# Substitutions in a nanobody against a glutaredoxin domain-containing protein

The target is a glutaredoxin domain-containing protein from Chlorophyta: MSASCAAVVRRSVQSCRAAPAPLRARAAARGVSTRSSVRVRAAGGDLKAEIKERNAANPVVVYSKTYCPFCTRVKSLLQEMGVKPIVIELDVIPDGDTVQATLAGVSGMRTVPQVFIGGELVGGCDDTVAAKTSGRLEGLLAAAGAI

The starting nanobody, numbered sequentially along its chain: QVQLVESGGGPVEAGGSLRLSCAASGRTSSLLRMAWFRQAPGKEREFLSVLRWKDGSTSIADSVKGRFTMSRDPAKITVYLQMNGLKPEDTAVYYCAAETHYGPFFSYEAEAYADWGQGTQVTVSS

In silico complex, binder last:
Amino acid sequence: MSASCAAVVRRSVQSCRAAPAPLRARAAARGVSTRSSVRVRAAGGDLKAEIKERNAANPVVVYSKTYCPFCTRVKSLLQEMGVKPIVIELDVIPDGDTVQATLAGVSGMRTVPQVFIGGELVGGCDDTVAAKTSGRLEGLLAAAGAI
Amino acid sequence: QVQLVESGGGPVEAGGSLRLSCAASGRTSSLLRMAWFRQAPGKEREFLSVLRWKDGSTSIADSVKGRFTMSRDPAKITVYLQMNGLKPEDTAVYYCAAETHYGPFFSYEAEAYADWGQGTQVTVSS
């Protein structure tokens, strides 16, 4: 099944909001198999500041869900360009729903993917593909030191 | 990188209080966050609190909110964990951790922290 931004969801939204699995397994990518049911009630301002700081400190940050075909398309596009983004898989990290809700206050978007380059929002899958098509994406990546 | 030394652990009676200290040294100019974790025997390491070095703001895990508070002395490059109303369930090794580089892990995840202290034992008797 080929996934493109347009082919998967034609209605006005990038609807990768279904909750496929419990928040348990970000540690599995790190070789740690178990995960406590940690709920952290960081002050809203602290998590928002943390999101902004991580976005600014890394050339490319992608907020994603593992099951989302739009997210897969964006990650593949960046990989094809030789980019290695920091990827935050909101469906598997602890308190991913809280992170996504706070991220919406930073970006104005409630959906995934969300692509940040040089700390600035490019947008979702359609925005990123459009930036690639116009040649603008390469300039953004080069300015951020990603290529 | 950053070297961390915890102190202030020891035995305490239930209902009592302790204040843990963690002094940072080395490349502290890169310090972004400092955090407290604990690990009880046979359990995973548990997040307790984090302090953002830039402004001293803190966050506390729900499990210890109201009993534990985190603070710092920036002149000594030291963070503290004030623990009140201690229970036998608080018996654990308490670890200090430092983040000097932002990666994909958030501050409540142990993987965010590259530098760790050796730990200090807290034992709460009933």
């Amino acid at each position: 099944m080929s996934a493109s931004c347009a082919a998967v969801v034609r209605r006005s939204v990038q609807s990768c909001r279904a909750a496929p699995a419990p928040l348990r397994a970000r540690a599995a990518a790190r070789g740690v198999s178990t995960r406590s049911s940690v709920r952290v009630r960081a002050a809203g301002g602290d998590l928002k500041a943390e999101i902004k700081e991580r976005n600014a400190a890394n050339p490319v940050v992608v907020y994603s869900k593992t099951y989302c075909p739009f997210c897969t398309r964006v990650k593949s596009l960046l990989q094809e360009m030789g980019v290695k983004p920091i990827v935050i898989e909101l469906d598997v990290i602890p308190d991913g729903d809280t992170v996504q809700a706070t991220l919406a206050g930073v970006s104005g978007m409630r959906t995934v993917p969300q692509v940040f380059i040089g700390g600035e929002l490019v947008g979702g899958c359609d925005d990123t593909v459009a930036a690639k098509t116009s040649g603008r994406l390469e300039g953004l990546l080069a300015a951020a030191g990603a290529i | 990188q950053v070297q961390l030394v915890e102190s202030g652990g020891g035995p305490v009676e239930a209902g009592g209080s302790l204040r843990l200290s963690c002094a940072a040294s080395g490349r502290t100019s890169s310090l972004l966050r400092m955090a407290w974790f604990r690990q009880a025997p046979g359990k995973e390491r548990e997040f307790l609190s984090v302090l953002r070095w830039k402004d001293g703001s803190t966050s506390i895990a729900d499990s210890v909110k109201g009993r534990f508070t985190m603070s710092r002395d920036p002149a000594k490059i030291t963070v503290y964990l004030q623990m009140n109303g201690l229970k036998p369930e608080d018996t654990a090794v308490y670890y200090c951790a430092a983040e000097t580089h932002y990666g994909p892990f958030f501050s409540y995840e142990a993987e965010a922290y590259a530098d760790w202290g050796q730990g200090t034992q807290v034992t709460v008797s009933s």

All structures and binding outcomes here are computed predictions, not measurements.

1. Would R33→L/S107→Y outcompete the template, the best design so far, for the target? No, it is predicted to lose badly. In the template, R33 of CDR1 forms a salt bridge with target E53, and S107 of CDR3 hydrogen-bonds to target E50 through backbone and side chain. The mutant has no reliable pose. Removing the charge or crowding the serine's site could each be responsible.

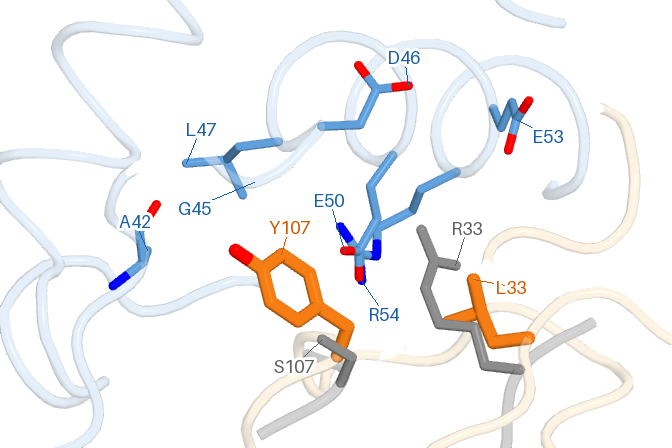
R33→L/S107→Y near target E50, E53 and R54, with old side chains gray, new ones orange and target residues blue. Here and below, any dashes link polar atoms that lie close in one sampled model; the discussion ignores those that don't recur across predictions.

2. Does S59→P sacrifice binding strength? Yes, a great deal in the prediction. S59 in CDR2 hydrogen-bonds to target D46. Proline rests against target A42 and D46 but cannot donate that bond. Binder R33 also switches from target E53 to E50, and binder E99 loses its salt bridge to target R54, so the damage seems to spread.

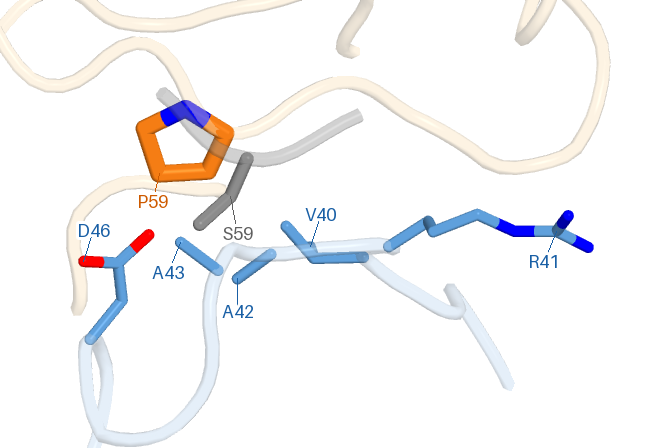
S59→P beside target A42 and D46.

3. Would P104→W/S107→H hurt the binder's grip? Yes, the modelled grip is much weaker. In CDR3, tryptophan meets target V87 where proline met I86, while histidine keeps the bonds to target E50. The pose shifts, breaking the links from binder S59 and D62 to target D46 and R41. The added bulk may displace the binder.

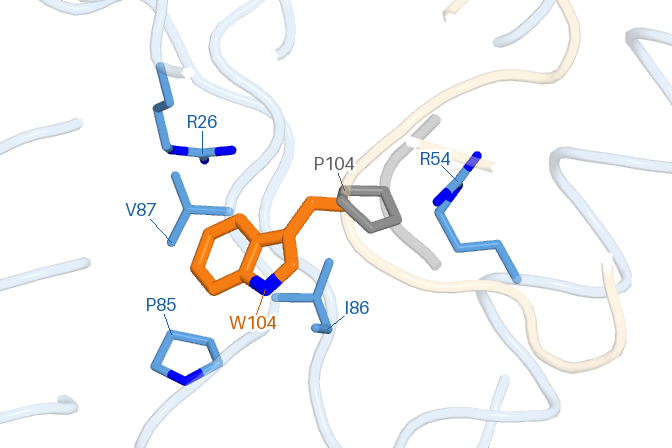
P104→W near target I86 and V87.

4. Does Y102→F/G103→S outperform the template? No, it is predicted to fall far short. Y102 in CDR3 hydrogen-bonds to target E53 and lies against R54 and A57, while the binder's G103 backbone bonds to target R54. Phenylalanine lacks the hydroxyl and serine restricts the backbone, either of which might explain why no dependable complex emerges.

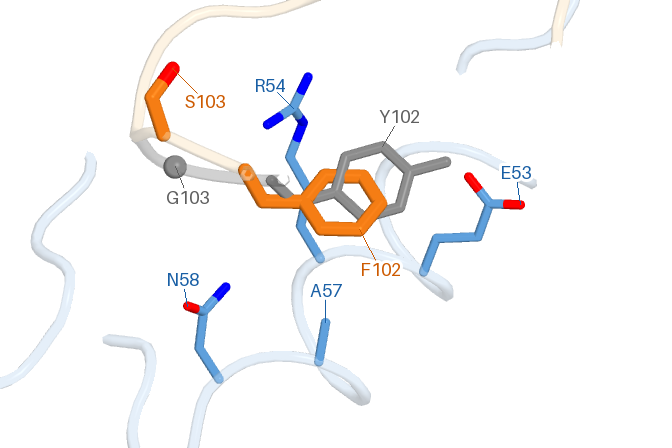
Y102→F/G103→S near target E53, R54 and A57.

5. Consider R52→D/S107→T. Does it raise, lower or preserve binding? It sharply lowers predicted binding, leaving the pose uncertain. R52 in CDR2 pairs with target E53, which aspartate would be expected to repel. Threonine keeps a hydroxyl but adds a methyl near target E50, and its share of the loss is unknown.

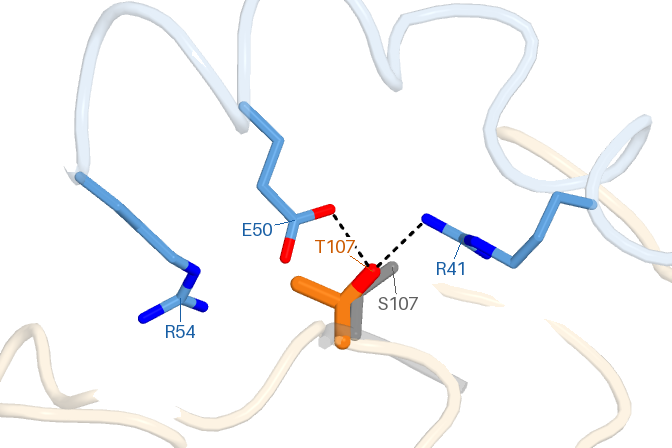
S107→T near target E50 and R54.

6. Is Y102→F/S107→P affinity-enhancing, affinity-reducing or neutral? It is strongly affinity-reducing in the model, with no settled pose. Phenylalanine again removes the hydroxyl facing target E53. Proline has neither an amide hydrogen nor a hydroxyl to offer target E50, so the pair strips hydrogen-bond donors from both glutamates.

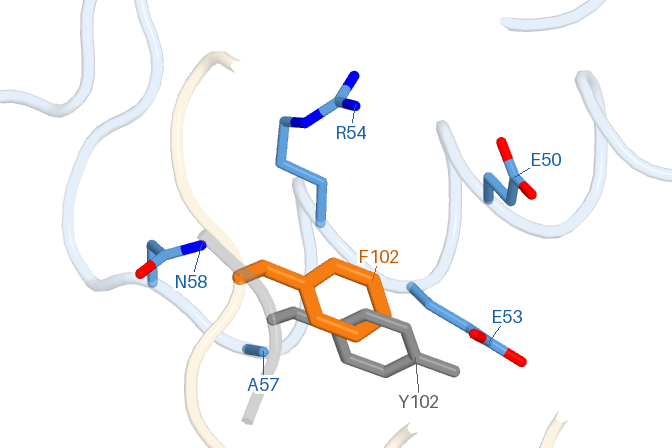
Y102→F near target E50, E53 and R54.

7. Would F105→L outcompete the template? No, it would probably lose by a wide margin. F105 in CDR3 bonds to target R54 through its backbone, which leucine shares, yet the mutant finds no convincing pose. The contacts do not explain this, though the aromatic ring may support the loop's shape.

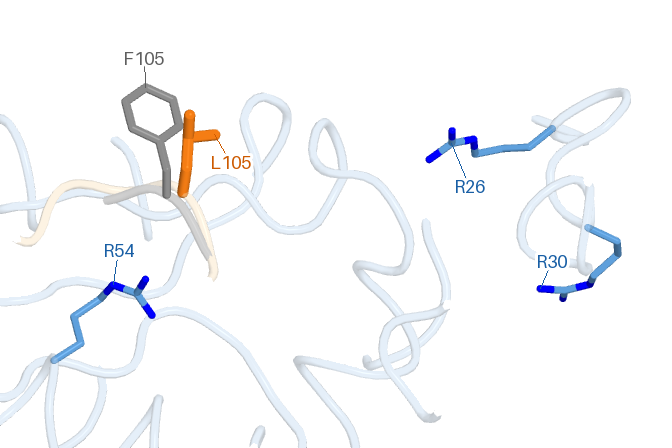
F105→L near target R26, R30 and R54.

8. Does L32→I/E109→Y sacrifice binding strength? No, predicted strength improves, and this mutant becomes the template. In CDR1, I32 grazes target E53, where leucine had no steady contact. In CDR3, tyrosine keeps glutamate's contact with target P94 and adds hydrogen bonds to D95. The pose shifts, and binder Y108 reaches target L47 and D95. Removing a negative charge near D95 may help, but neither substitution is tested alone.

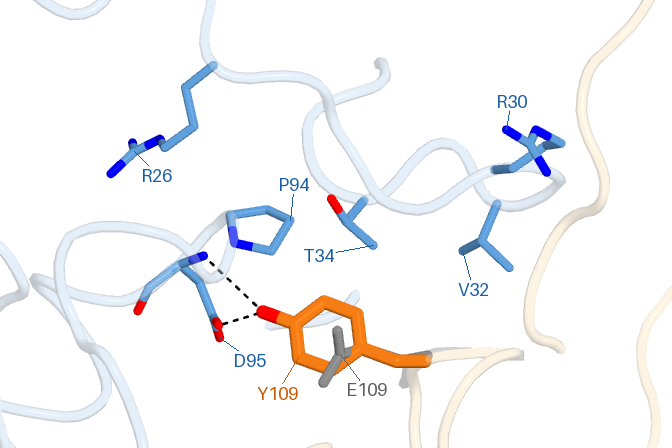
E109→Y beside target P94 and D95.

9. Would R52→W/A110→P hurt the grip? Yes, it is expected to weaken binding greatly. Tryptophan lies against target E50 and E53 but cannot replace arginine's salt bridge to E53. The bridges from binder R33 to target E53 and binder E99 to target R54 also go, although R33 picks up E50. CDR3 position 110 has no steady contact either way, but proline could strain the loop.

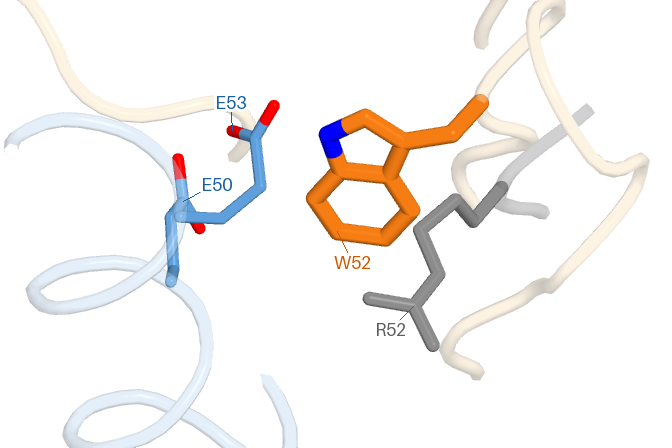
R52→W beside target E50 and E53.

10. Does F105→E/A110→N outperform the template? No, it does far worse in the prediction and has no credible pose. Binder F105 now touches target I93 besides bonding to R54, and a carboxylate is a poor partner for isoleucine. Binder A110 has no steady contact to lose. Together with the leucine result, this suggests that position 105 needs its ring.

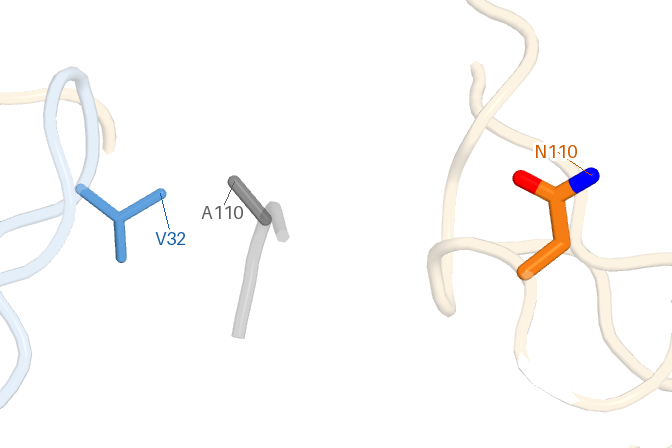
A110→N near target V32, with the mutant laid onto the template's pose.

11. Consider S30→D/F105→Y. Does it raise, lower or preserve binding? It raises predicted binding, and both substitutions are carried forward. Tyrosine retains the ring, the backbone bond to target R54 and the contact with I93. CDR1 position 30 makes no steady target contact before or after. These unchanged contacts leave the gain unexplained.

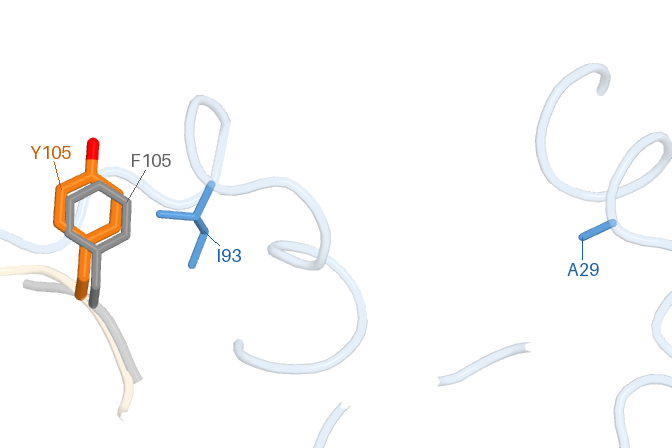
F105→Y near target A29 and I93.

12. How should F106→L be classed for affinity? As heavily affinity-reducing, by prediction. F106 in CDR3 nestles among target L47, I51, I88 and V99 and against E50 and R54. With leucine, no trustworthy pose remains. The smaller side chain probably cannot fill this largely hydrophobic pocket, and since the substitution comes alone, the loss belongs to it.

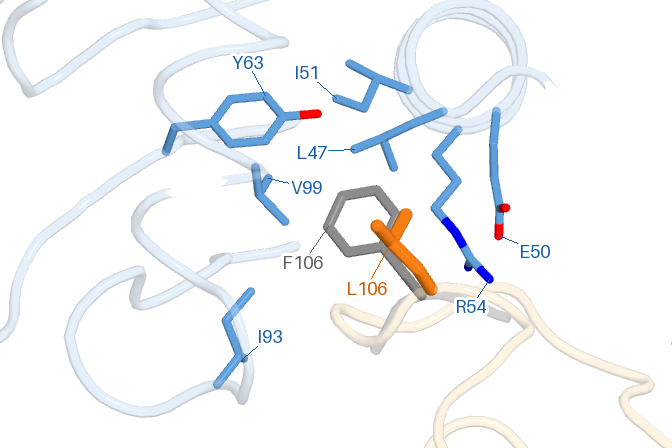
F106→L among target L47, I51, I93 and V99.

13. Would Y109→S outcompete the template? Yes, plausibly it would, and it becomes the new template. Serine gives up tyrosine's bonds to target D95 and contacts with R41 and I93, keeping only P94. Binder Y108 trades its bond to target D95 for one to the P94 backbone, and binder Y105 also reaches P94. A small residue may let its neighbours settle better, and the D95 bonds appear dispensable.

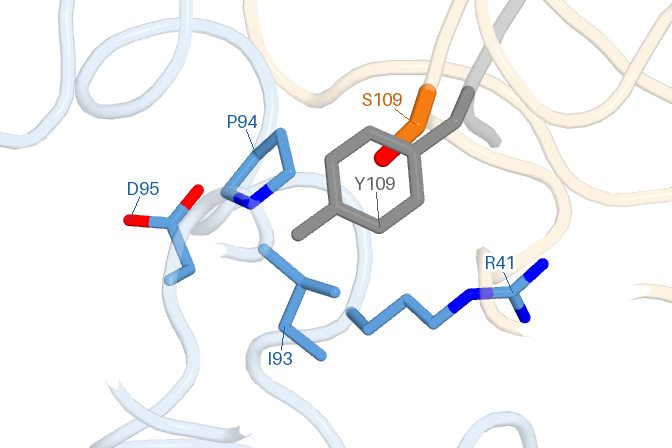
Y109→S near target R41, I93, P94 and D95.

14. Does E99→R/S107→T sacrifice binding strength? Yes, the computed loss is large. E99 in CDR3 forms a salt bridge with target R54. Arginine pairs with target E50 instead, but brings a like charge close to R54. Threonine keeps only the backbone bond to target E50, losing the one made by serine's side chain. Both changes may contribute.

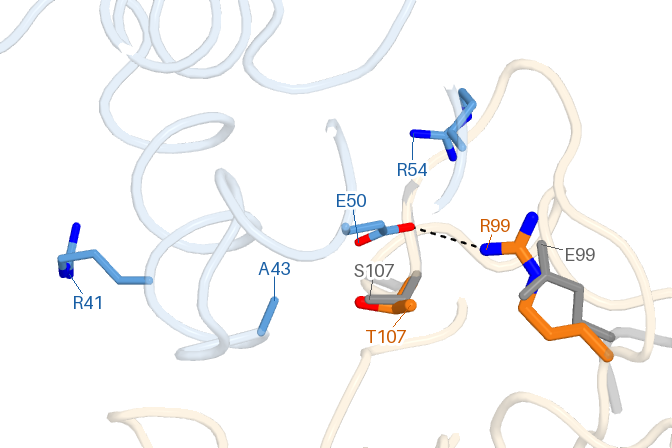
E99→R/S107→T near target E50 and R54.

15. Would G103→E hurt the grip? No, predicted binding holds about steady, and the template stays. In the template, G103 only brushes target R54 and I86. Glutamate makes a backbone hydrogen bond to R54 but no salt bridge, so its charge appears to add little. Glycine does not seem essential here.

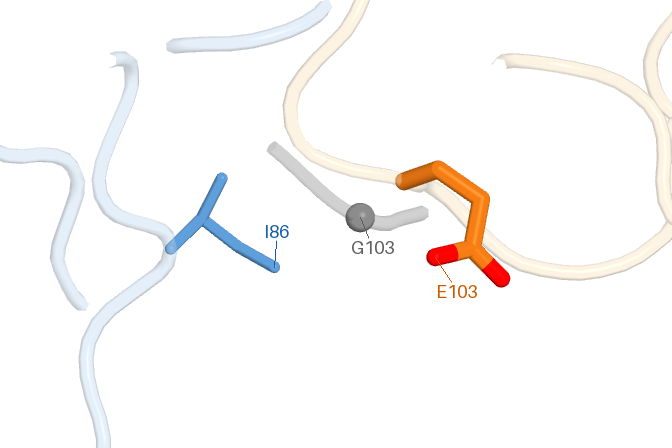
G103→E near target I86.

16. Does Y102→S/S109→T outperform the template? No, the model puts it far behind. Serine loses tyrosine's hold on target E53, R54 and A57, probably because it is too short, and threonine loses touch with target P94. The pose shifts, breaking the bridge from binder E99 to target R54 and the bond from binder Y108 to target P94.

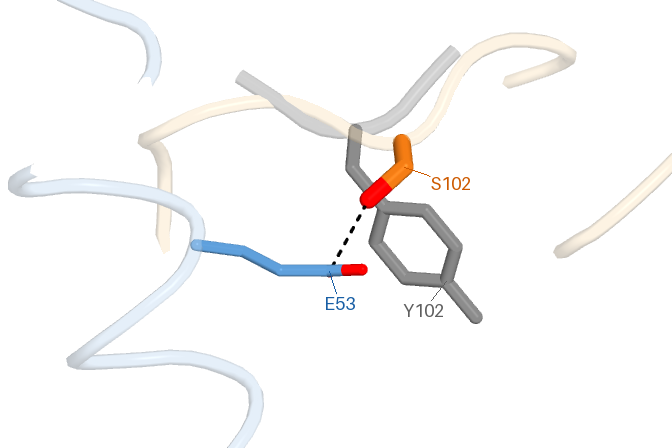
Y102→S near target E53, with the template laid onto the mutant's pose.

17. Consider E99→R/Y105→F. Does it raise, lower or preserve binding? It lowers predicted binding. Arginine again exchanges the bridge to target R54 for one to E50 while sitting near R54's positive charge. Phenylalanine keeps target R54 and I93 but loses P94, and binder S59 no longer bonds to target D46. Both mutants with R99 lose, which casts suspicion on the charge reversal without isolating it.

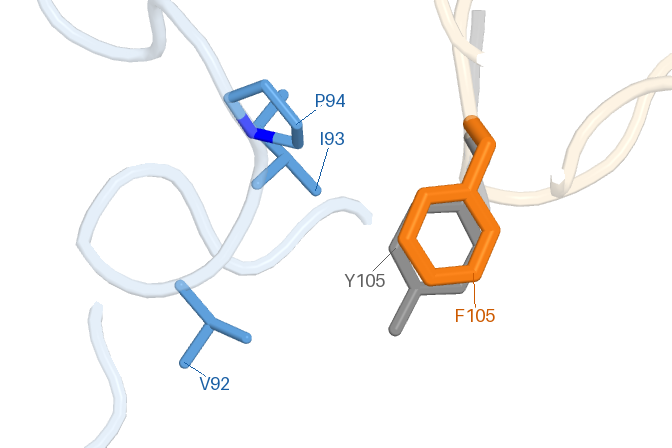
Y105→F near target V92, I93 and P94.

18. Is V50→Y affinity-enhancing, affinity-reducing or neutral? It is about neutral in the prediction, so it is not kept. V50 in CDR2 has no steady target contact, and tyrosine only skims target E50. There seems to be room for a ring but little for it to gain.

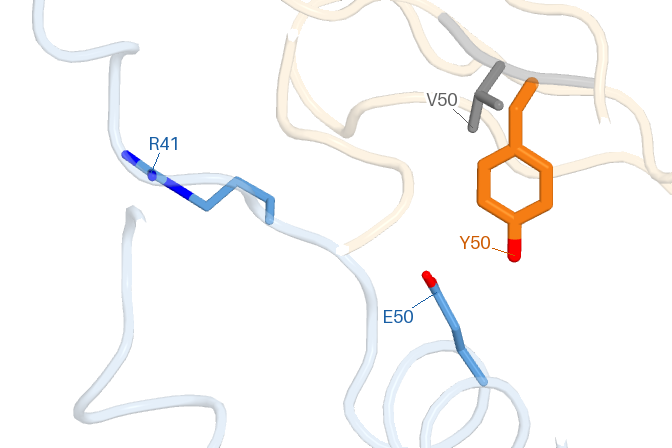
V50→Y near target R41 and E50.

The best design comes from mutant 13. It carries S30→D/L32→I/F105→Y/E109→S relative to the start and is predicted to bind far better, with a confidently modelled interface.

Its sequence is: QVQLVESGGGPVEAGGSLRLSCAASGRTSDLIRMAWFRQAPGKEREFLSVLRWKDGSTSIADSVKGRFTMSRDPAKITVYLQMNGLKPEDTAVYYCAAETHYGPYFSYSAEAYADWGQGTQVTVSS

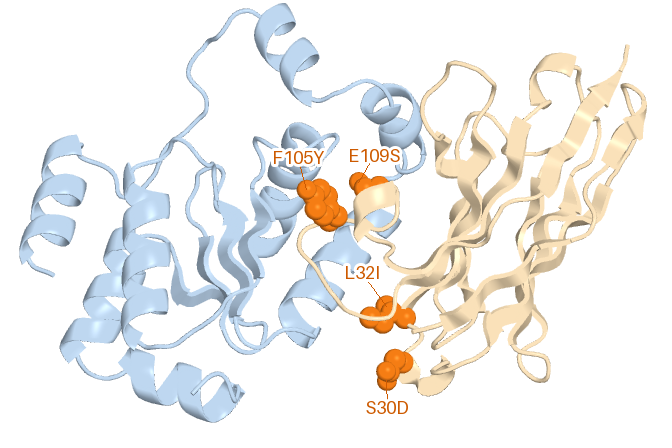
The final complex, with the target pale blue, the binder pale orange and side chains that differ from the start as orange spheres.

The predictions favor a binder that fills the target's hydrophobic pocket and matches the charges beside it. Binder position 106 wants phenylalanine among target L47, I51, I88, I93 and V99. Position 105 wants an aromatic ring, with tyrosine lying against target I93 and P94. Beside that target loop, binder Y108 bonds to the P94 backbone, and serine does better than tyrosine at 109.

Along the target's helix, the favored arrangement sets binder R33, R52 and Y102 against E53, binder E99 against R54, binder S107 against E50 and binder S59 against D46. Apart from S59, these positions change only in paired substitutions, so their individual importance is inferred.

The predictions argue against leucine at binder 105 or 106 and proline at 59 and, less directly, against reversing the charge at 52 or 99 or replacing Y102 or S107. Positions 50 and 103 tolerate the larger residues tried, with no predicted gain.